# Reshaping a minibinder against a Cohnella DUF402 protein

An aspartate on a loop of this DUF402 domain-containing protein from Cohnella, flanked by a proline and a glycine, meets two helices of an 84-residue minibinder. All structures and outcomes here are predicted by computer rather than measured, and real binding may differ.

Target sequence: MENADTRTFTEHAIKYDGTKKSYPCVRLRQSGDELVLLHKVREAFCMKQGDEELCIPAGAYTVAYYWLDRPYNAYYWLNPEGVYLGTYFNLVERTVVTDDAVTFHDMIVDVLAMPDGSYVVLDEEELPSPMPEFEGGSVERHLKALTDSISDTMRYLDRETYRLIASGSIR

Starting binder: MDRFDELVENLPLSDEEKARYEAIKAKYPGPEDRKEFREEVYELFSDNRLAELLKDASPEEKQEFRQAYAEFRKGVYAEKAAEQ

This is the structural model for those sequences.
Amino acid sequence: MENADTRTFTEHAIKYDGTKKSYPCVRLRQSGDELVLLHKVREAFCMKQGDEELCIPAGAYTVAYYWLDRPYNAYYWLNPEGVYLGTYFNLVERTVVTDDAVTFHDMIVDVLAMPDGSYVVLDEEELPSPMPEFEGGSVERHLKALTDSISDTMRYLDRETYRLIASGSIR
Amino acid sequence: MDRFDELVENLPLSDEEKARYEAIKAKYPGPEDRKEFREEVYELFSDNRLAELLKDASPEEKQEFRQAYAEFRKGVYAEKAAEQ
Repeated sequence: MENADTRTFTEHAIKYDGTKKSYPCVRLRQSGDELVLLHKVREAFCMKQGDEELCIPAGAYTVAYYWLDRPYNAYYWLNPEGVYLGTYFNLVERTVVTDDAVTFHDMIVDVLAMPDGSYVVLDEEELPSPMPEFEGGSVERHLKALTDSISDTMRYLDRETYRLIASGSIR
Repeated sequence: MDRFDELVENLPLSDEEKARYEAIKAKYPGPEDRKEFREEVYELFSDNRLAELLKDASPEEKQEFRQAYAEFRKGVYAEKAAEQ
């Protein structure tokens, strides 16, 4: 029986400045080049860009998706009743999965996707150089790849997350 | 009809979208058809169309719609997951 409560797993986020943040999670599924983890939000928080705001309550579920072959990952949020709140995409490099951890390198820029299909780009003002020049233009190309496919990606995340709910993997 | 259906009727839909929505309502009028109704309505709004329809809405109106739509999506995907 694979159950969200039976195994710990660690996310290691390497920030662009080199600092490491680590978060305990539960592995829900691993197959091919994809890993899915579960984390329960301990403290409520909000994210804002312009007039857009998303608040995540304590007790929400973060269903985190990692891909070995994509320059991003995704945090899919559900409130405690299983209702979708929004998705946060990190642009990343060098995603590595071991038996008990995933590690990735955060590339500063993120995308916040809202339930109605709209999205906003976060933290562009934190870049140390203009995006076309940052990391040789790779972050700009990766952002475009994400946003060009974001509708299809969100449809997949919706289907897979609710499949995990229905199977009892998310509690 | 639930809150999401009320909100859809107040959206600034094109004439084609209004006709499609009415056709979906006519095809799936009863509670036994609710799953198929939801699936067809969900397909009507794919490809970021809702964001375009809401672009001039107030922040409060956007929040209300997003919450109702999230509840609606839960129903759609819960039924699809049960079929697997």

That aspartate, target D116, touches binder L54 in helix 4 and R66 and Y69 in helix 5. Helix 5 continues past the target's E81–Y84 loop to a target helix bearing D158, R159 and Y162. Each design is compared with the parent sequence, the best one so far.

## D47->E/R66->V

With D47->E/R66->V, the modelled interaction gets much weaker. Binder R66 forms salt bridges with target E52 and D116, hydrogen-bonds to S118 and lies along M114–D116, whereas binder loop residue D47 only grazes target S151. The variant cannot be placed reliably. Short, uncharged valine is the likelier cause, though the replacements are not separated.

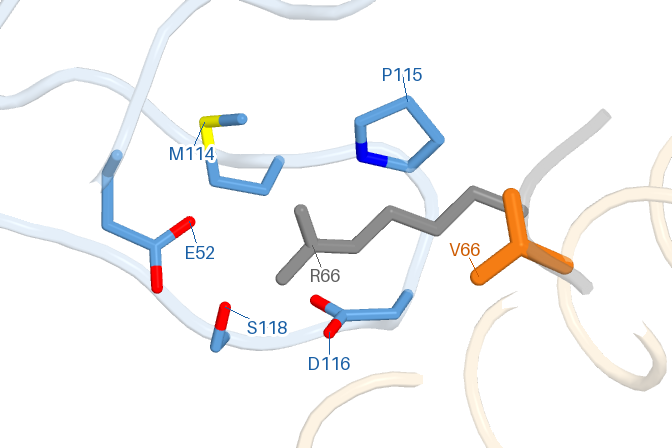
R66->V, old side chain gray and new orange, with target E52, M114, P115, D116 and S118 in blue. Here and below, any dashes link polar atoms that lie close in one sampled model; the text follows the consensus of the predictions, so the two can differ.

## N48->D/L54->D

Predicted affinity is far lower for N48->D/L54->D. In the parent sequence, loop residue N48 brushes target G117 and S151, and L54 rests on target D116. No dependable complex emerges, perhaps because the new carboxylates repel that aspartate.

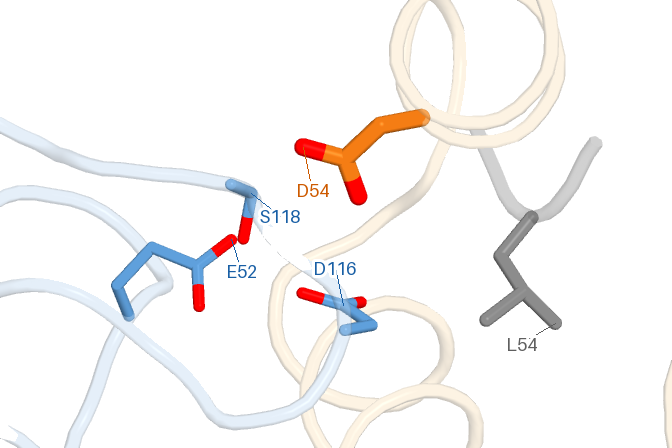
L54->D superposed on the earlier pose, beside target E52, D116 and S118.

## R66->Y

R66->Y alone greatly weakens the modelled interaction. The binder's placement becomes uncertain, and this time position 66 is solely responsible. A rigid, neutral ring presumably cannot stand in for a cation that bridges target E52 and D116.

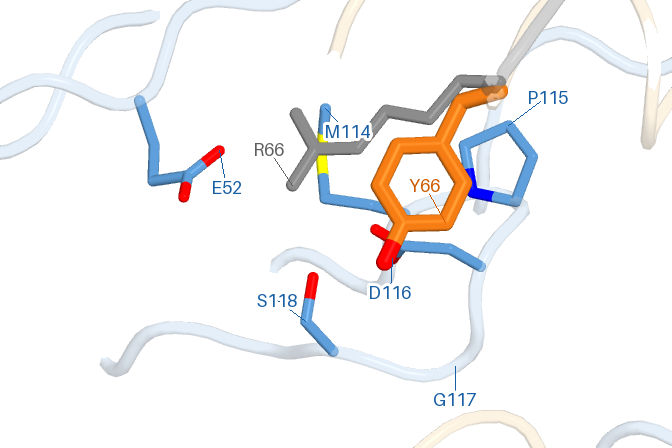
R66->Y superposed on the earlier pose, with target E52 and M114–S118.

## R66->F/A78->Y

R66->F/A78->Y lowers predicted affinity sharply. Binder A78, in helix 5, has no consistent contact to lose, and the variant finds no convincing orientation. Removing arginine's salt bridges could explain this, leaving the tyrosine's effect unknown.

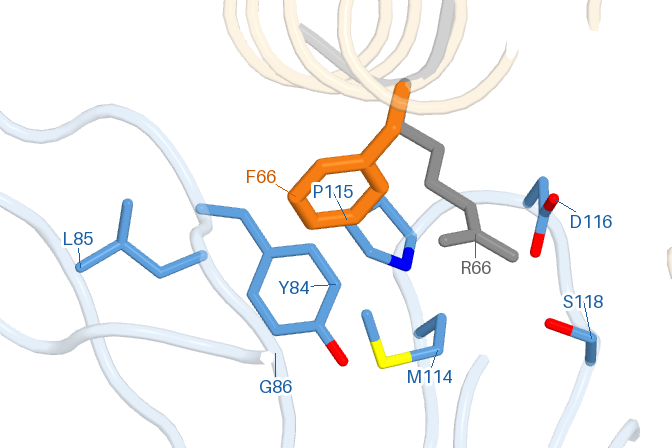
R66->F superposed on the earlier pose, near target Y84–G86, M114–D116 and S118.

## A70->G/A78->I

The modelled interaction gets stronger with A70->G/A78->I, and this design becomes the parent sequence. Binder A70 sits against target Y84, while glycine only skims V83 and Y84. Two turns along, isoleucine reaches target Y162, which alanine does not. The added hydrophobic contact plausibly helps, but neither replacement is tested alone.

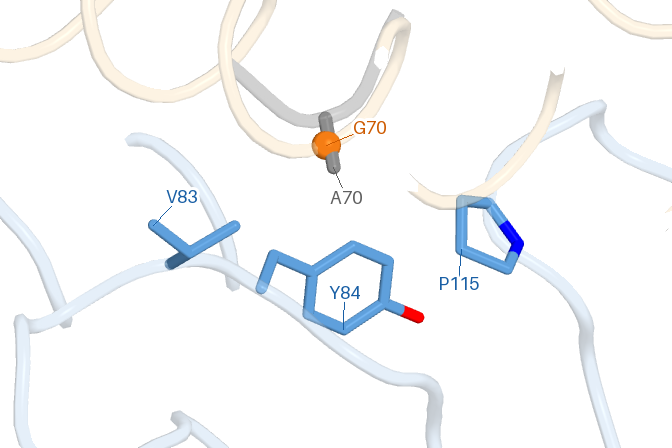
A70->G facing target V83, Y84 and P115.

## L50->M/K74->Y

For L50->M/K74->Y, predicted affinity is much lower. Binder L50 scarcely meets target D116, but K74 donates a hydrogen bond to the target's E81 backbone and lies across G82, V83 and Y162. The new complex is too uncertain to read; tyrosine may fit poorly where a slender lysine runs between loop and helix.

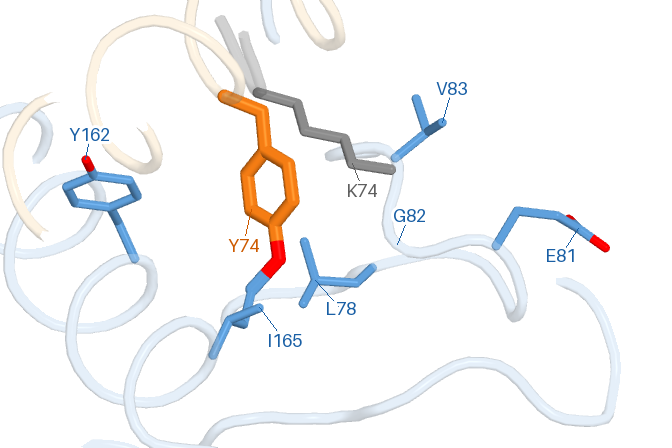
K74->Y among target E81, G82, V83 and Y162.

## K80->E

K80->E makes the modelled interaction weaker. The binder's lysine has no lasting partner, while glutamate forms a salt bridge with target R159. Elsewhere, binder A51 gains a backbone hydrogen bond to target D116, and binder Y69 loses contact with target P115. These mixed changes do not clearly explain the decline.

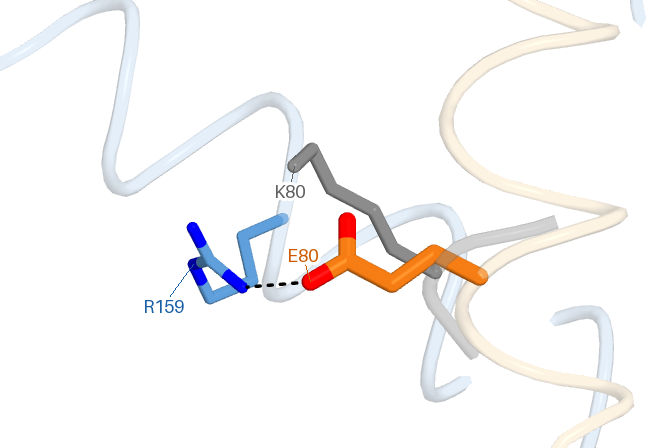
K80->E beside target R159.

## R66->Q

Predicted affinity is lower after R66->Q. Glutamine still follows target M114–D116 and hydrogen-bonds to D116's backbone and side chain, but both salt bridges and the S118 hydrogen bond disappear. The penalty is milder than tyrosine's, suggesting that a flexible polar chain does part of arginine's job.

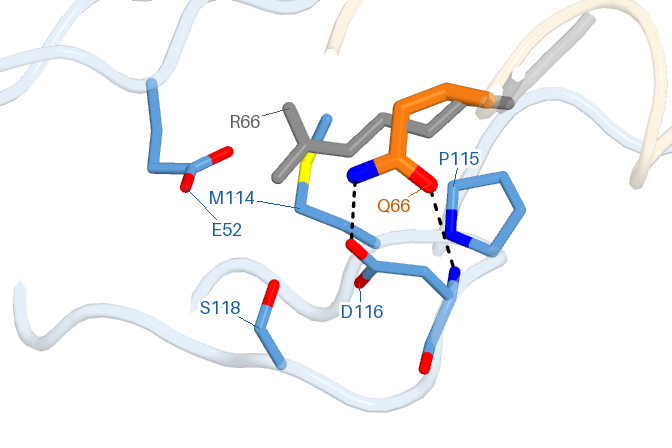
R66->Q with target E52, M114, P115, D116 and S118.

## R73->K

R73->K gives higher predicted affinity and is carried forward. Both side chains pair with target D158 and hydrogen-bond to the P115 backbone. Lysine trades contact with target Y84 for packing against D158, and binder A51 gains a backbone hydrogen bond to target D116. The smaller cation may let the binder settle more snugly.

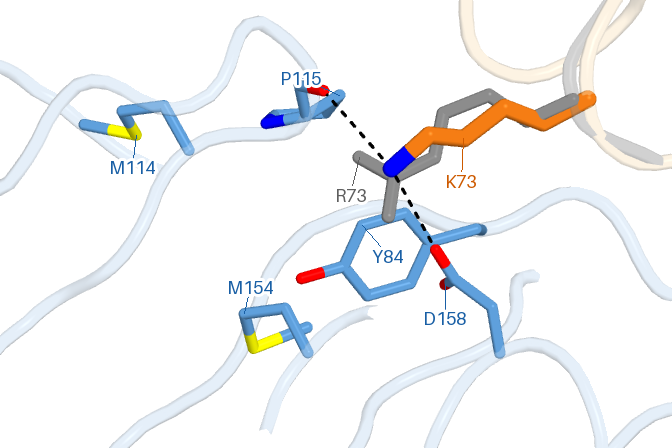
R73->K among target Y84, M114, P115, M154 and D158.

## N10->K/K80->E

N10->K/K80->E strengthens the modelled interaction, so both replacements join the parent sequence. Position 10, in helix 1, has no regular target contact before or after. Binder E80, unlike the lysine, lies against target R159 and forms a salt bridge with it, while binder N48 settles onto target G117. Since K80->E alone is unfavorable in the earlier background, the difference could reflect K10, K73 or both.

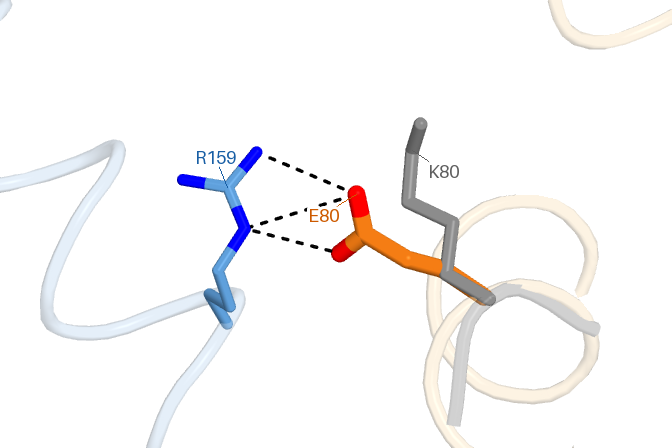
K80->E next to target R159.

## E71->A/K74->R

The modelled interaction is far weaker with E71->A/K74->R. Alanine preserves position 71's contact with target V83. Arginine keeps target Y162 but gives up lysine's contacts with E81, G82 and V83. Although binder Y42 picks up target R155, binder N48, A51 and E80 all lose packing. Losing lysine's hold on the loop is a reasonable, unproven explanation.

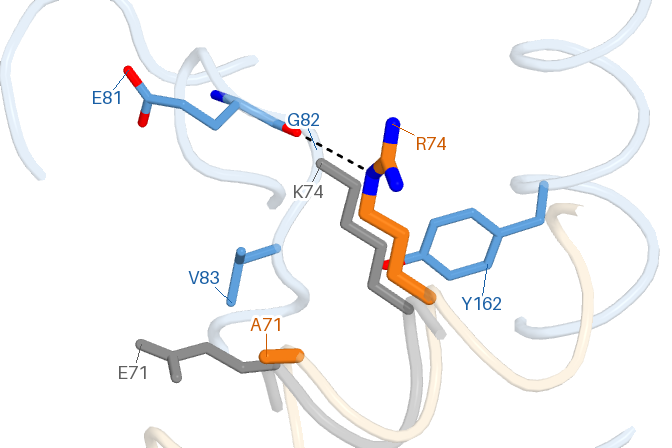
E71->A/K74->R with target E81, G82, V83 and Y162.

## N48->V/I78->E

N48->V/I78->E lowers predicted affinity. Valine loses asparagine's contact with target G117, and glutamate hardly reaches target Y162, whose ring probably suits isoleucine better. Binder A51 and K73 also lose packing, and K74 loses its hydrogen bond to target E81. Either replacement could contribute.

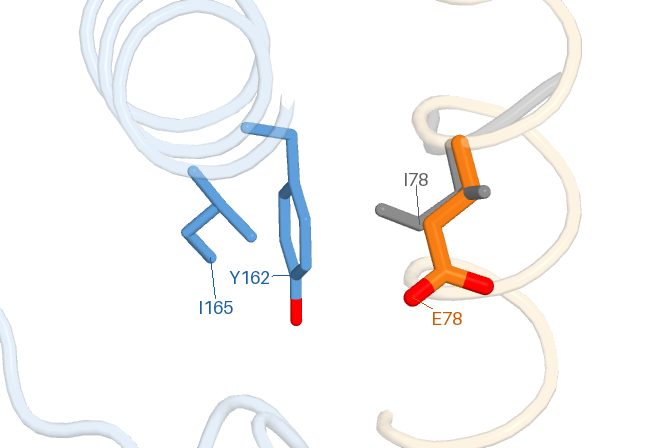
I78->E near target Y162 and I165.

## L50->F/Y77->R

Much lower predicted affinity follows L50->F/Y77->R. Leucine and phenylalanine both lean on target D116. Binder Y77 spreads over target D158, R159 and Y162, whereas arginine merely brushes Y162. Other contacts reshuffle: binder E43 gains a salt bridge to target R159, for example, while binder K62 loses one to target E52. The likeliest cost is exchanging a broad aromatic surface for a positive charge near R159.

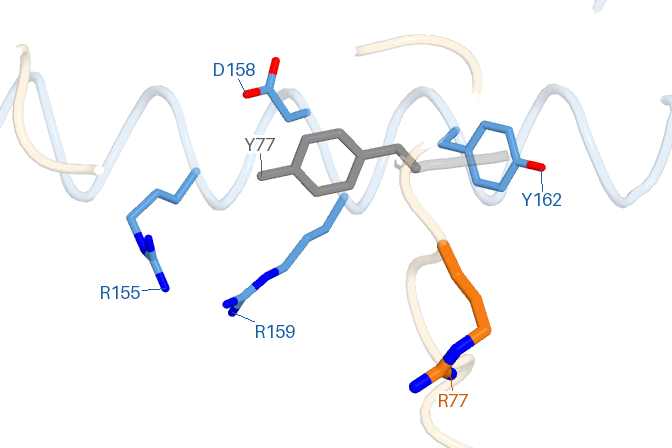
Y77->R with target R155, D158, R159 and Y162.

## Y69->I/G70->D

Y69->I/G70->D leaves the modelled interaction much weaker. Binder Y69 covers target P115 and D116, and G70 lightly touches target V83, Y84 and P115. The variant has no trustworthy placement. Isoleucine may miss the ring's packing against proline, or aspartate may crowd a largely nonpolar patch.

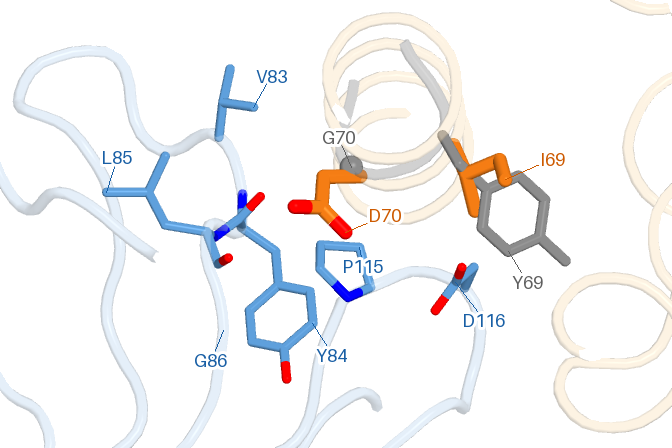
Y69->I/G70->D superposed on the earlier pose, with target V83–G86, P115 and D116.

## N48->I

With N48->I, predicted affinity is far lower. Like valine, isoleucine fails to keep asparagine's contact with target G117, and binder K74 also slips off target V83. A beta-branched, hydrophobic residue may suit this binder loop poorly, though the contacts hardly explain so large a drop.

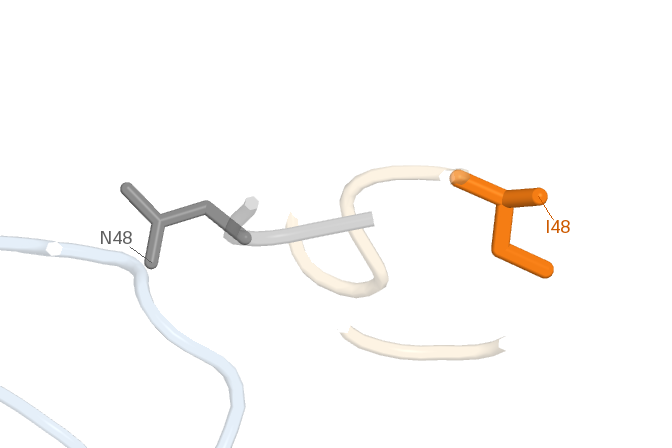
N48->I with the old binder superposed on the new pose and no target residue near enough to draw.

## What this target wants

The best design carries N10->K/A70->G/R73->K/A78->I/K80->E. Its interface is confidently modelled, and its predicted affinity is much higher than the starting binder's.

Final binder: MDRFDELVEKLPLSDEEKARYEAIKAKYPGPEDRKEFREEVYELFSDNRLAELLKDASPEEKQEFRQAYGEFKKGVYIEEAAEQ

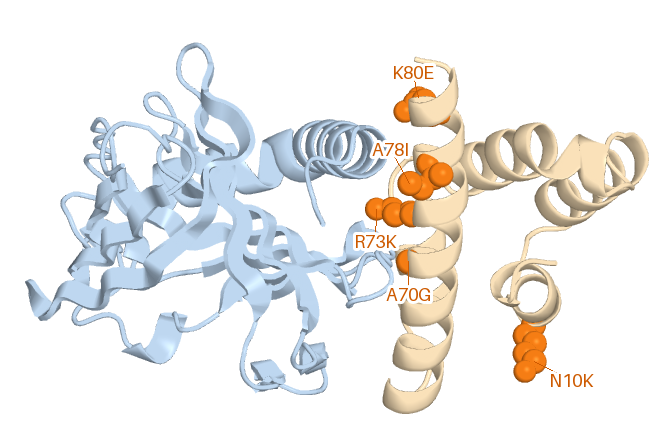
The final complex, target pale blue and binder pale orange, with side chains changed from the start as orange spheres.

Around target D116, the predictions favor arginine at binder position 66, bridging to target E52, supported by binder N48, L50, A51, L54 and Y69. Further along helix 5, they favor lysine at 73 for target D158 and lysine at 74 for the target's E81–V83 stretch. Binder Y77 and I78 supply aromatic and aliphatic surface against target Y162. The support for G70 and I78 comes only as a pair, as does that for K10 and E80.

The predictions disfavor giving up arginine at 66, especially for an aromatic residue, and placing isoleucine at 48. Paired replacements argue more tentatively against acids at 54, 70 and 78, bulkier residues at 74, and removing the rings at 69 and 77. A new salt bridge alone does not guarantee higher predicted affinity.